# Minibinder mutations against a dinitrogenase iron-molybdenum cofactor biosynthesis domain

The target is a bacterial dinitrogenase iron-molybdenum cofactor biosynthesis domain-containing protein: MNELIIACATNNGEEFVNDHFGSANYFDIYKMSKESIEKIDRVDNTSEEEKEDDGIHGDPNKAKGISGILKKKDVQVVVGYKMGPNIIRMKKKFVPVIVRNINIKNSLEIVKNNFDKIVEELNNGENRKHIVLE

The starting design is a 73-residue helical minibinder: SKNFFEAVWDQGERTYYEVLDLASEFLERVEKKYPEDSPEAKALMKELEEFQEKNKDNPNIVEKFEELLKKVQ

This is the structural model for those sequences.
């Protein structure tokens, strides 16, 4: 595997939302290889507004809507500054990556530098774990 | 007042992600071991709910969660 399709949660295209992944107004879609990073799309987050999740389970209705949106765009990896409890459900379909840098361009360079680790985790299927990078 | 994840976030970013990882592991173990509506799964999910209420402000929450996780082998 030599390319990844990555979604970044953002309101402005420059920074990740400073909140959990599912709270963003947009998902910016990138195509990434070890050599390159290309923004290829932007998708509106049209998932239903839900009550704030106050438990470990997360909000299954919100996660279900977001997963559908991202699956239509062949997303494999979700990247954000902070993940909420919906990560537990999302990791069954995507590799969740948390980067300790709110700037998207800088963070995607960090993701690219860890390309093989992310591919390995993608191949773990439903047993995959989230990844934290800096 | 604050929900569980908000309270855990206030203890520090490292604690938050450790708790997130432990929560994910707990739920995976329960899901793999028991049918969703089984009495065993329901009992473990109730125990998790009680854990959240008891421990959301506990500075030793990671150690306590590790103890809880051992109940699902």
């Amino acid at each position: 595997m030599n390319e990844l399709i990555i979604a970044c949660a953002t309101n402005n295209g420059e920074e990740f939302v400073n909140d959990h992944f599912g709270s963003a107004n947009y998902f910016d879609i990138y195509k990434m290889s070890k050599e390159s990073i290309e923004k290829i799309d932007r998708v509106d987050n049209t998932s239903e507004e839900e009550k704030e999740d106050d438990g470990i389970h997360g909000d299954p209705n919100k996660a279900k809507g977001i997963s559908g949106i991202l699956k239509k765009k062949d997303v494999q990896v979700v990247v954000g500054y902070k993940m909420g409890p919906n990560i537990i459900r999302m990791k069954k379909k995507f590799v969740p990556v948390i980067v300790r840098n709110i700037n998207i361009k800088n963070s995607l360079e960090i993701v690219k530098n860890n390309f093989d680790k992310i591919v390995e985790e993608l191949n773990n299927g439903e047993n995959r774990k989230h990844i934290v990078l800096e | 007042s604050k929900n569980f994840f908000e309270a855990v976030w206030d203890q520090g970013e490292r604690t938050y992600y450790e708790v997130l990882d432990l929560a994910s592991e707990f739920l995976e173990r329960v899901e793999k071991k028991y049918p969703e509506d089984s009495p065993e799964a329901k009992a473990l999910m109730k125990e998790l709910e009680e854990f959240q209420e008891k421990n959301k402000d506990n500075p030793n929450i990671v150690e306590k969660f590790e103890e809880l996780l051992k109940k699902v082998q």

The site on the target includes a loop carrying Ile56 and His57, a second loop at Lys82 and Met83, a helix from Pro85 to Lys92, and a strand bearing Ile98, with Arg100 just beyond. The binder's helix 2 makes much of the contact, while side chains from all four helices gather around target Ile56.

All structures and binding effects here come from computation, not experiment. Each variant is compared with the template, the best design up to that point.

## 1. Glu13→Arg

Glu13→Arg, in binder helix 2, scores level with the template. The glutamate forms a salt bridge with target Arg100. Arginine brings a like charge near Arg100 but hydrogen-bonds to the backbone of target Val99, which may offset the loss. The mutation is not kept.

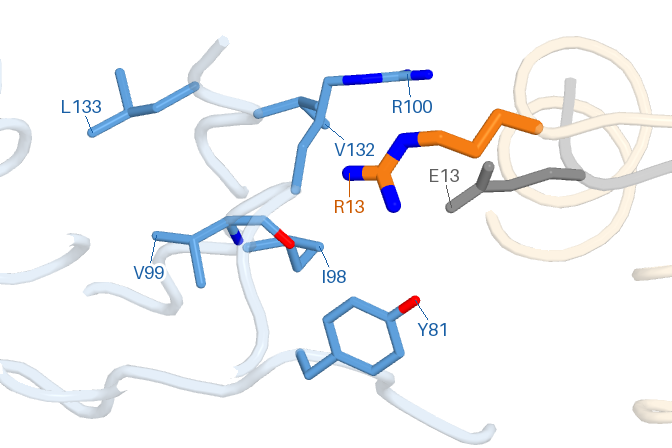
Glu13→Arg near Val99 and Arg100, with the old side chain in gray, the new one in orange and target residues in blue. The close-ups each come from a single predicted structure, whose polar contacts are dashed; the discussion ignores those that don't recur across predictions.

## 2. Tyr16→Gln

Tyr16→Gln, also in helix 2, is computed to be unfavorable. The tyrosine hydrogen-bonds to the backbone of target Met83, and with glutamine the model cannot place the binder reliably. Glutamine can donate a hydrogen bond too, but perhaps lacks the necessary reach and rigidity.

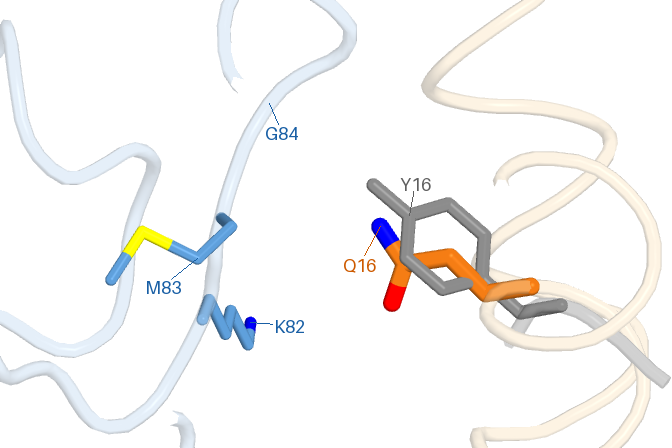
Tyr16→Gln beside target Lys82, Met83 and Gly84.

## 3. Tyr16→Leu and Ala23→Met

Combining Tyr16→Leu and Ala23→Met in helix 2 gives a variant that scores below the template. Leucine cannot reproduce the hydrogen bond to target Met83, and methionine adds bulk where alanine rests against target Ile56. The docking is again uncertain, and neither mutation can be singled out.

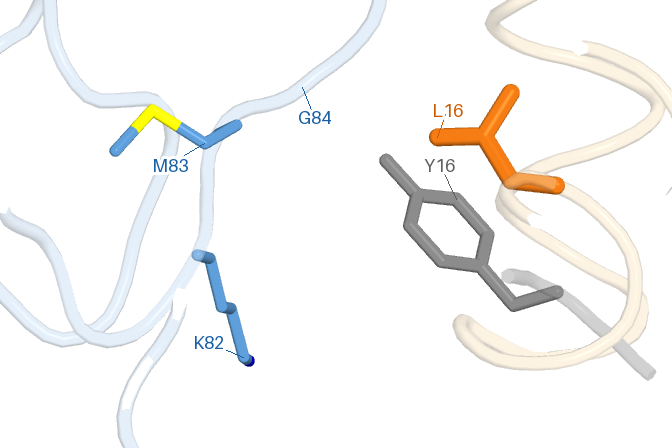
Tyr16→Leu next to target Lys82, Met83 and Gly84.

## 4. Glu13→Asp

Glu13→Asp is computed to be neutral. The shorter acid still forms the salt bridge with target Arg100, so it seems to offer nothing new. The starting design remains the template.

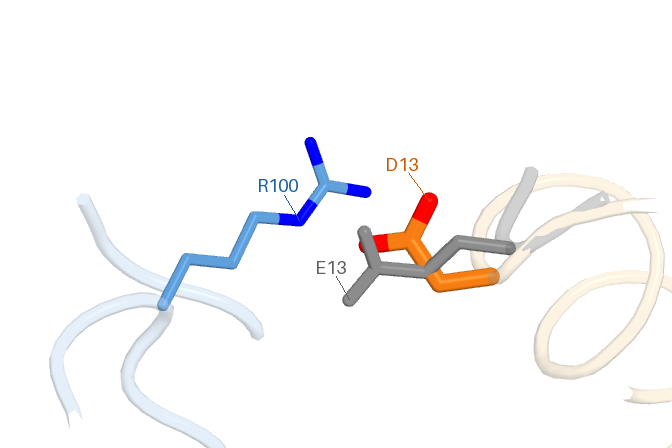
Glu13→Asp with target Arg100.

## 5. Glu13→Trp and Glu28→Asn

With Glu13→Trp and Glu28→Asn, both in helix 2, the design is expected to be a much stronger binder. Tryptophan gives up the salt bridge and lies against target Arg100, Val132 and Glu134. Its broad ring suits both valine and the aliphatic stems of charged side chains. Nearby, binder Arg14 gains a salt bridge with Glu134, and binder Tyr17 gains contact with Val132 and a backbone hydrogen bond to target His130.

Glu28 only grazes target Lys91 and Glu126, and Asn28 only Lys91. The contacts therefore point to the tryptophan, although it is not tested alone. This variant becomes the template.

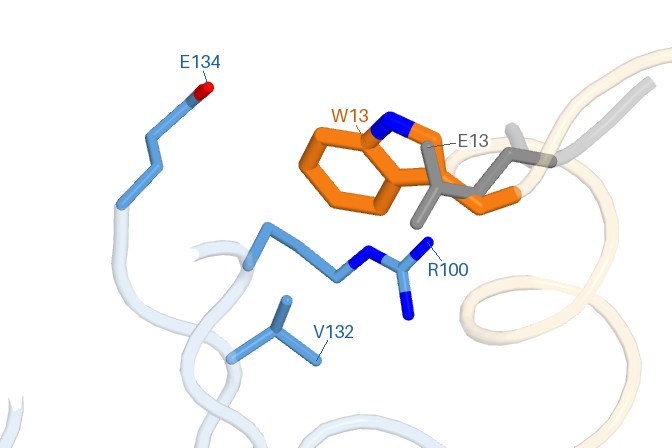
Glu13→Trp with target Arg100, Val132 and Glu134.

## 6. Arg14→Ala and Leu48→Phe

Arg14→Ala in helix 2, together with Leu48→Phe in helix 3, scores far below the template. Alanine loses the salt bridge to target Glu134 and makes no lasting contact in its place. Phenylalanine touches target Ile56 as leucine does, but its bulk could disturb the helical bundle. Either change, or both, may be responsible.

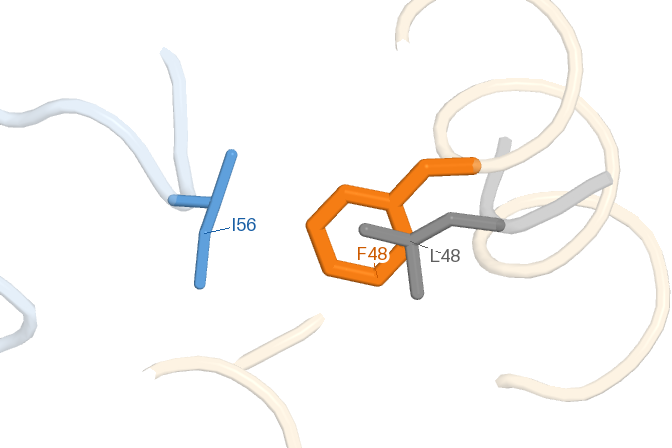
Leu48→Phe beside target Ile56.

## 7. Leu20→Tyr

Leu20→Tyr, midway along helix 2, is much less likely to bind, by the model. Leucine nestles among target Pro85, Ile87 and Ile88, whereas the tyrosine variant has no dependable docked position. A long ring with a polar tip probably fits this nonpolar patch poorly.

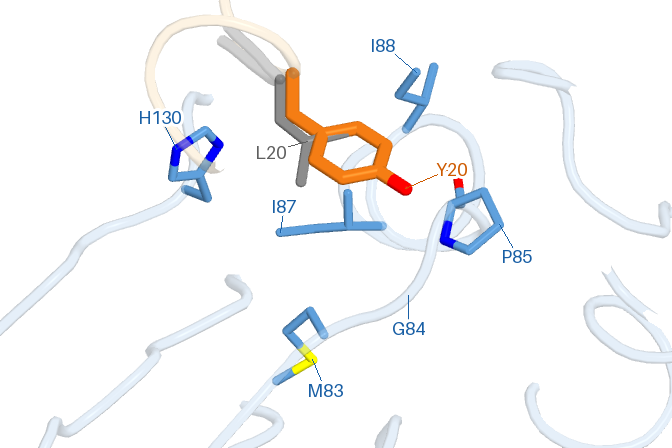
Leu20→Tyr near target Pro85, Ile87 and Ile88.

## 8. Trp9→Leu and Tyr16→Glu

The pairing of Trp9→Leu in helix 1 with Tyr16→Glu is computed to be strongly unfavorable. It removes both the ring lying on target Lys82 and the hydroxyl bonded to the target Met83 backbone, and no convincing complex emerges. The effects cannot be separated, but the result agrees with the earlier Tyr16 replacements.

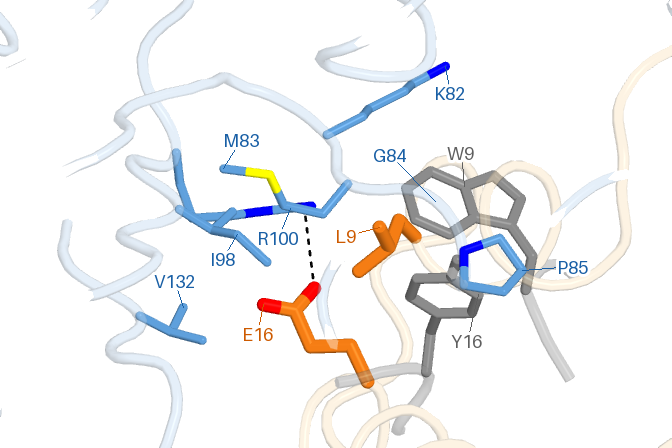
Tyr16→Glu and Trp9→Leu around target Lys82, Met83, Gly84 and Pro85.

## 9. Tyr17→Arg

Tyr17→Arg, in helix 2, is expected to give a weaker binder. The tyrosine hydrogen-bonds to the target Met83 backbone, covers Ile98 and Val132, and has the backbone hydrogen bond to His130. Arginine retains only the Val132 contact and forms a salt bridge with target Glu134.

The binder shifts, with Arg14 losing its own bridge to Glu134 and Leu20 leaving target Pro85. New contacts from binder Trp9 and Trp13 apparently do not make up the difference.

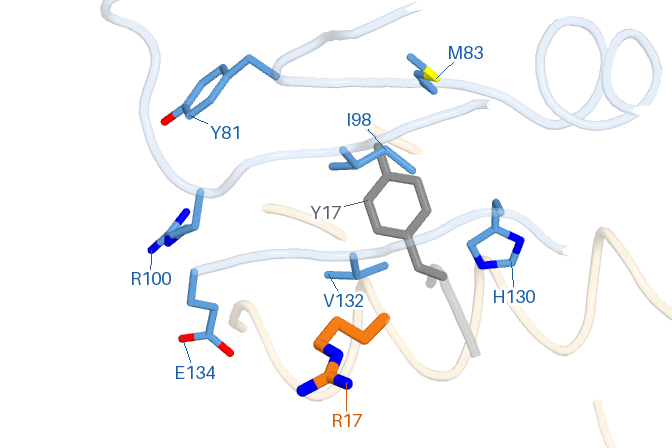
Tyr17→Arg among target Met83, Ile98, His130, Val132 and Glu134.

## 10. Asp21→Gly

Asp21→Gly, in helix 2, is computed to be favorable and becomes the template. Aspartate only brushes target Lys129 and His130, and glycine only His130, so the contacts do not explain the gain. Glycine usually destabilizes a helix, but removing the side chain might ease the approach to this target loop.

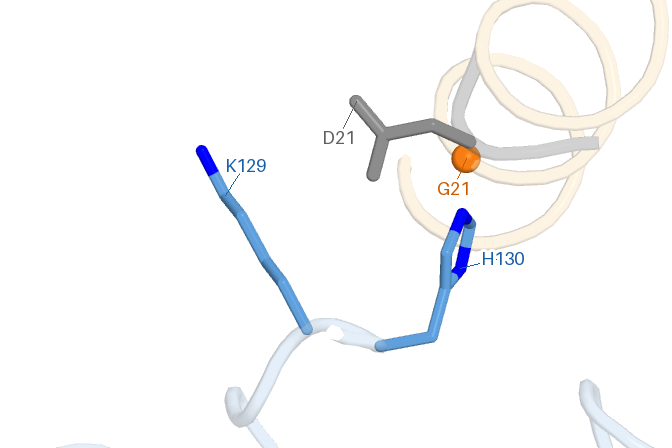
Asp21→Gly opposite target Lys129 and His130.

## 11. Ala23→Leu and Gln52→Met

Ala23→Leu in helix 2 and Gln52→Met in helix 3 together score above the template. Leucine keeps alanine's contact with target Ile56 and extends to Ile88. Gln52 hardly reaches Ile56 in this template, whereas methionine sits against it. Better nonpolar enclosure of Ile56 is a plausible explanation, though the credit cannot be divided.

Binder Glu49 also gains a hydrogen bond to target His57. Binder Phe5 trades target Gly55 and Ile56 for Asp54, and Leu20 loses target Ile87. Both mutations are carried forward.

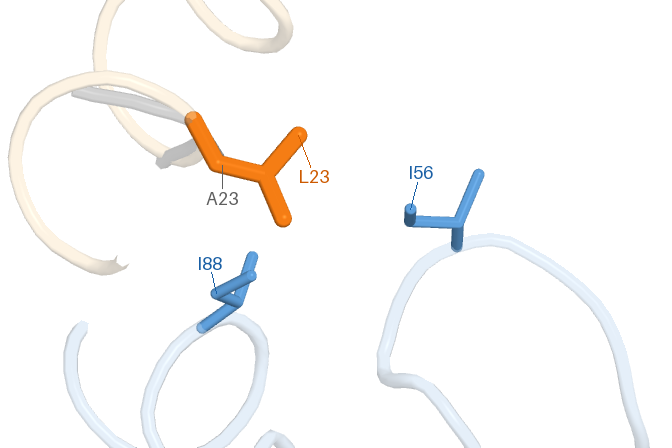
Ala23→Leu with target Ile56 and Ile88.

## 12. Val30→Leu and Leu68→Phe

Val30→Leu in helix 2 with Leu68→Phe in helix 4 scores about the same as the template. Neither position engages the target consistently, before or after. A hydrogen bond appears between binder Asn28 and target Lys91 without evident benefit, and the template stands.

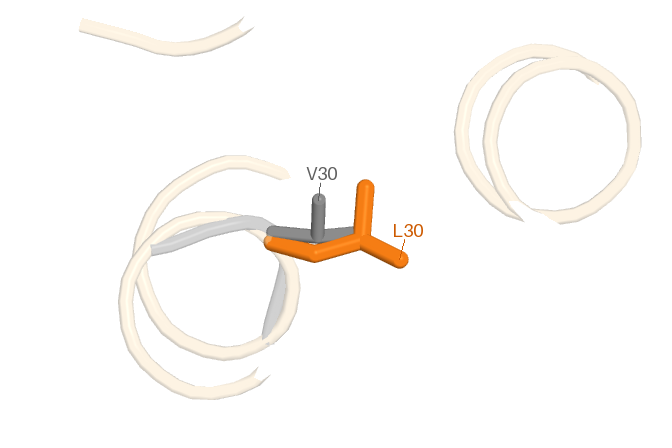
Val30→Leu, with no target residue close enough to draw.

## 13. Leu27→Phe

The helix 2 mutation Leu27→Phe is less likely to bind, by the model. Both side chains meet target Ile88, but with phenylalanine, binder Phe5, Leu23 and Glu49 lose their respective contacts with target Asp54, Ile56 and His57. The larger ring may be pushing that loop away.

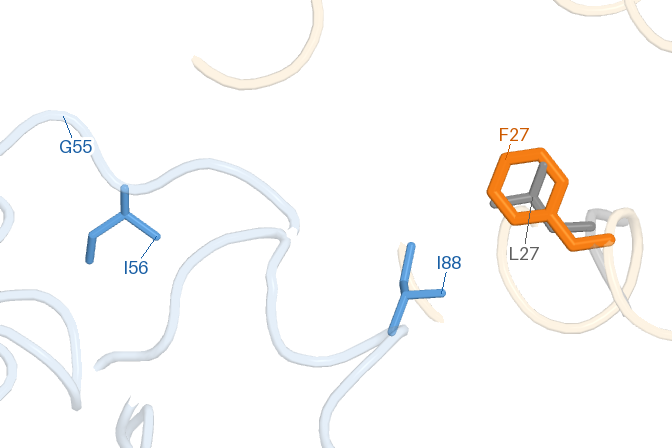
Leu27→Phe near target Gly55, Ile56 and Ile88.

## 14. Trp9→Phe and Trp13→Thr

A variant carrying Trp9→Phe and Trp13→Thr is expected to be a far weaker binder. The ring over target Lys82 shrinks, the one across Arg100, Val132 and Glu134 disappears, and the model settles on no reliable arrangement. Lost packing surface is a likely cause, with each position's share unknown.

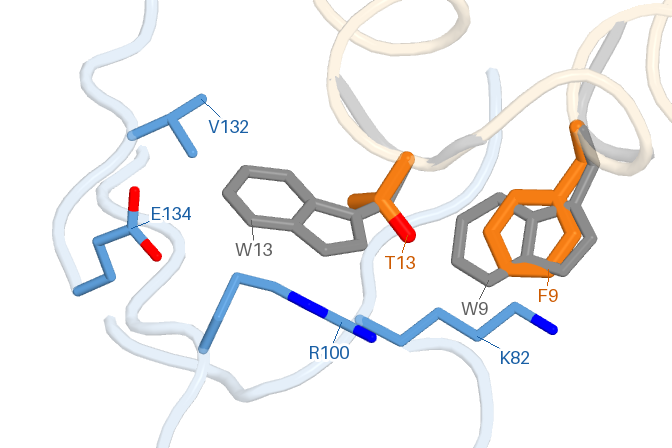
Trp13→Thr and Trp9→Phe, laid onto the template's pose, with target Lys82, Arg100, Val132 and Glu134.

## 15. Tyr17→Phe and Ser24→Glu

Tyr17→Phe plus Ser24→Glu, both in helix 2, is computed to be unfavorable. Phenylalanine preserves the packing on target Ile98 and Val132 and the backbone bond to His130, but has no hydroxyl for Met83. Ser24 touches target Ile88 and hydrogen-bonds to Lys91. Glutamate gives up both, instead lying along Lys91 and Lys129 and bonding to His130.

Binder Glu25 and Asn28 gain polar contacts with target Lys129 and Lys91, while Leu23 loses target Ile56 and Lys32 loses target Asn127. The new bonds seem not to repay the losses, which cannot be assigned to one mutation.

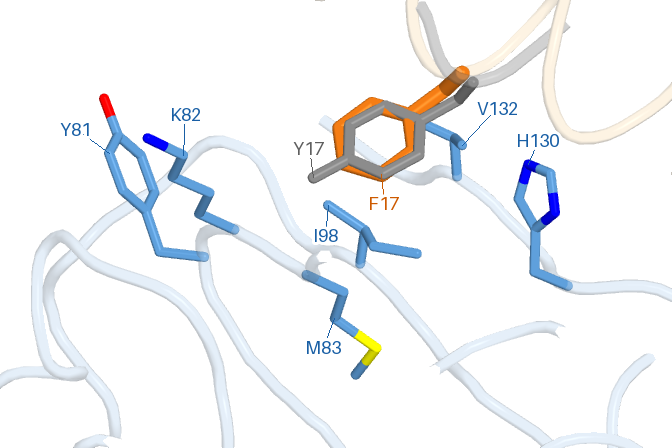
Tyr17→Phe among target Met83, Ile98, His130 and Val132.

## 16. Leu68→Phe

On its own, Leu68→Phe is computed to make no real difference. Neither side chain at this helix 4 position holds a contact with the target, and the mutation is not retained.

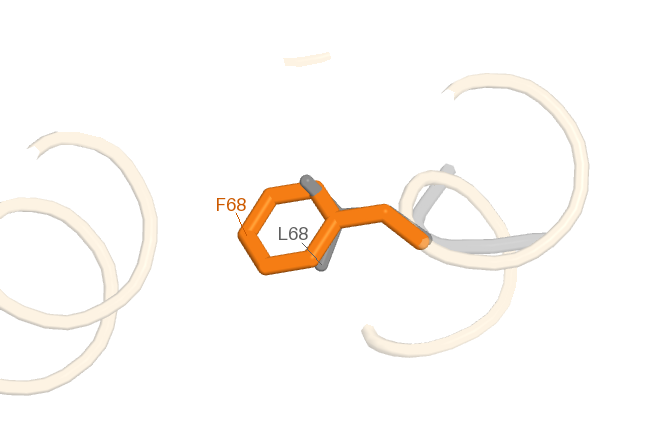
Leu68→Phe, with no target residue within drawing range.

## 17. Lys2→Arg and Leu68→Phe

Lys2→Arg, in the binder's N-terminal loop, combined with Leu68→Phe scores on a par with the template. The swap conserves charge, and neither position has a persistent partner on the target. The template is unchanged.

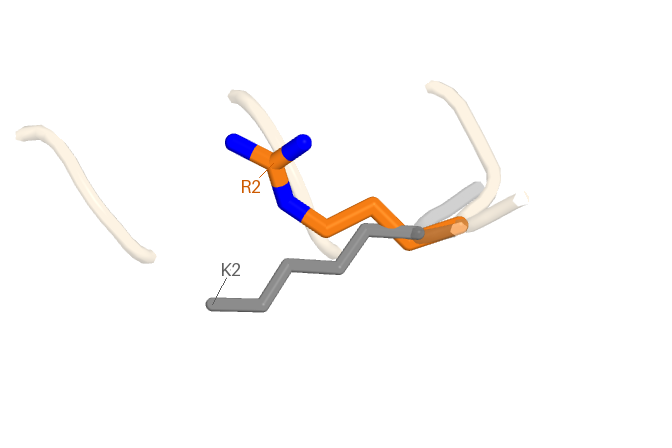
Lys2→Arg, with no target residue near enough to show.

## What the target wants from a binder

The best design is variant 11, which carries Glu13→Trp, Asp21→Gly, Ala23→Leu, Glu28→Asn and Gln52→Met. It scores far above the starting design, and its interface is predicted with confidence.

Its sequence is: SKNFFEAVWDQGWRTYYEVLGLLSEFLNRVEKKYPEDSPEAKALMKELEEFMEKNKDNPNIVEKFEELLKKVQ

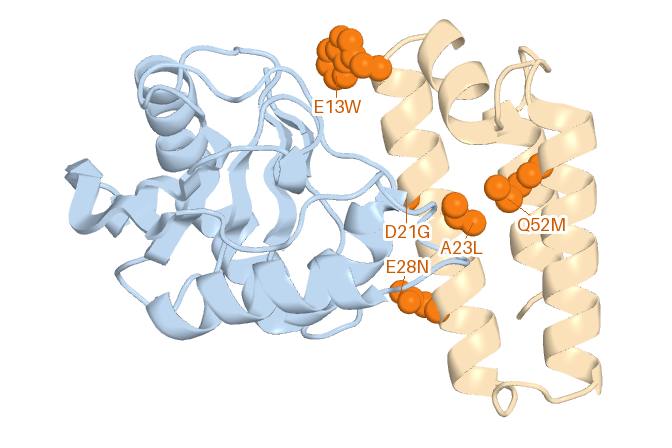
The final complex, with the target in pale blue, the binder in pale orange and side chains that differ from the start as orange spheres.

The predictions favor an aromatic cluster at the start of binder helix 2. Trp13 covers target Arg100, Val132 and Glu134, with Arg14 pairing with Glu134, while Tyr16 and Tyr17 hydrogen-bond to the target Met83 backbone. Trp9 of helix 1 adds a ring over target Lys82. The evidence is most direct for the tyrosines, since positions 9, 13 and 14 reveal their preferences only alongside other mutations.

Around target Ile56, Pro85 and Ile88, the model prefers aliphatic side chains: leucine at binder positions 20, 23 and 27, and methionine at 52. It also favors glycine over aspartate at 21. Binder Ser24, Glu31, Lys32 and Glu49 supply polar contacts to target Lys91, Lys92, Asn127 and His57, respectively, though none is tested alone.

By these predictions, a design should avoid aromatic rings at 20 and 27, replacing either tyrosine, and trading established packing for new polar bonds. The hydrophobic and charge-conserving swaps tried at 2, 30 and 68, outside the interface, bring no computed gain.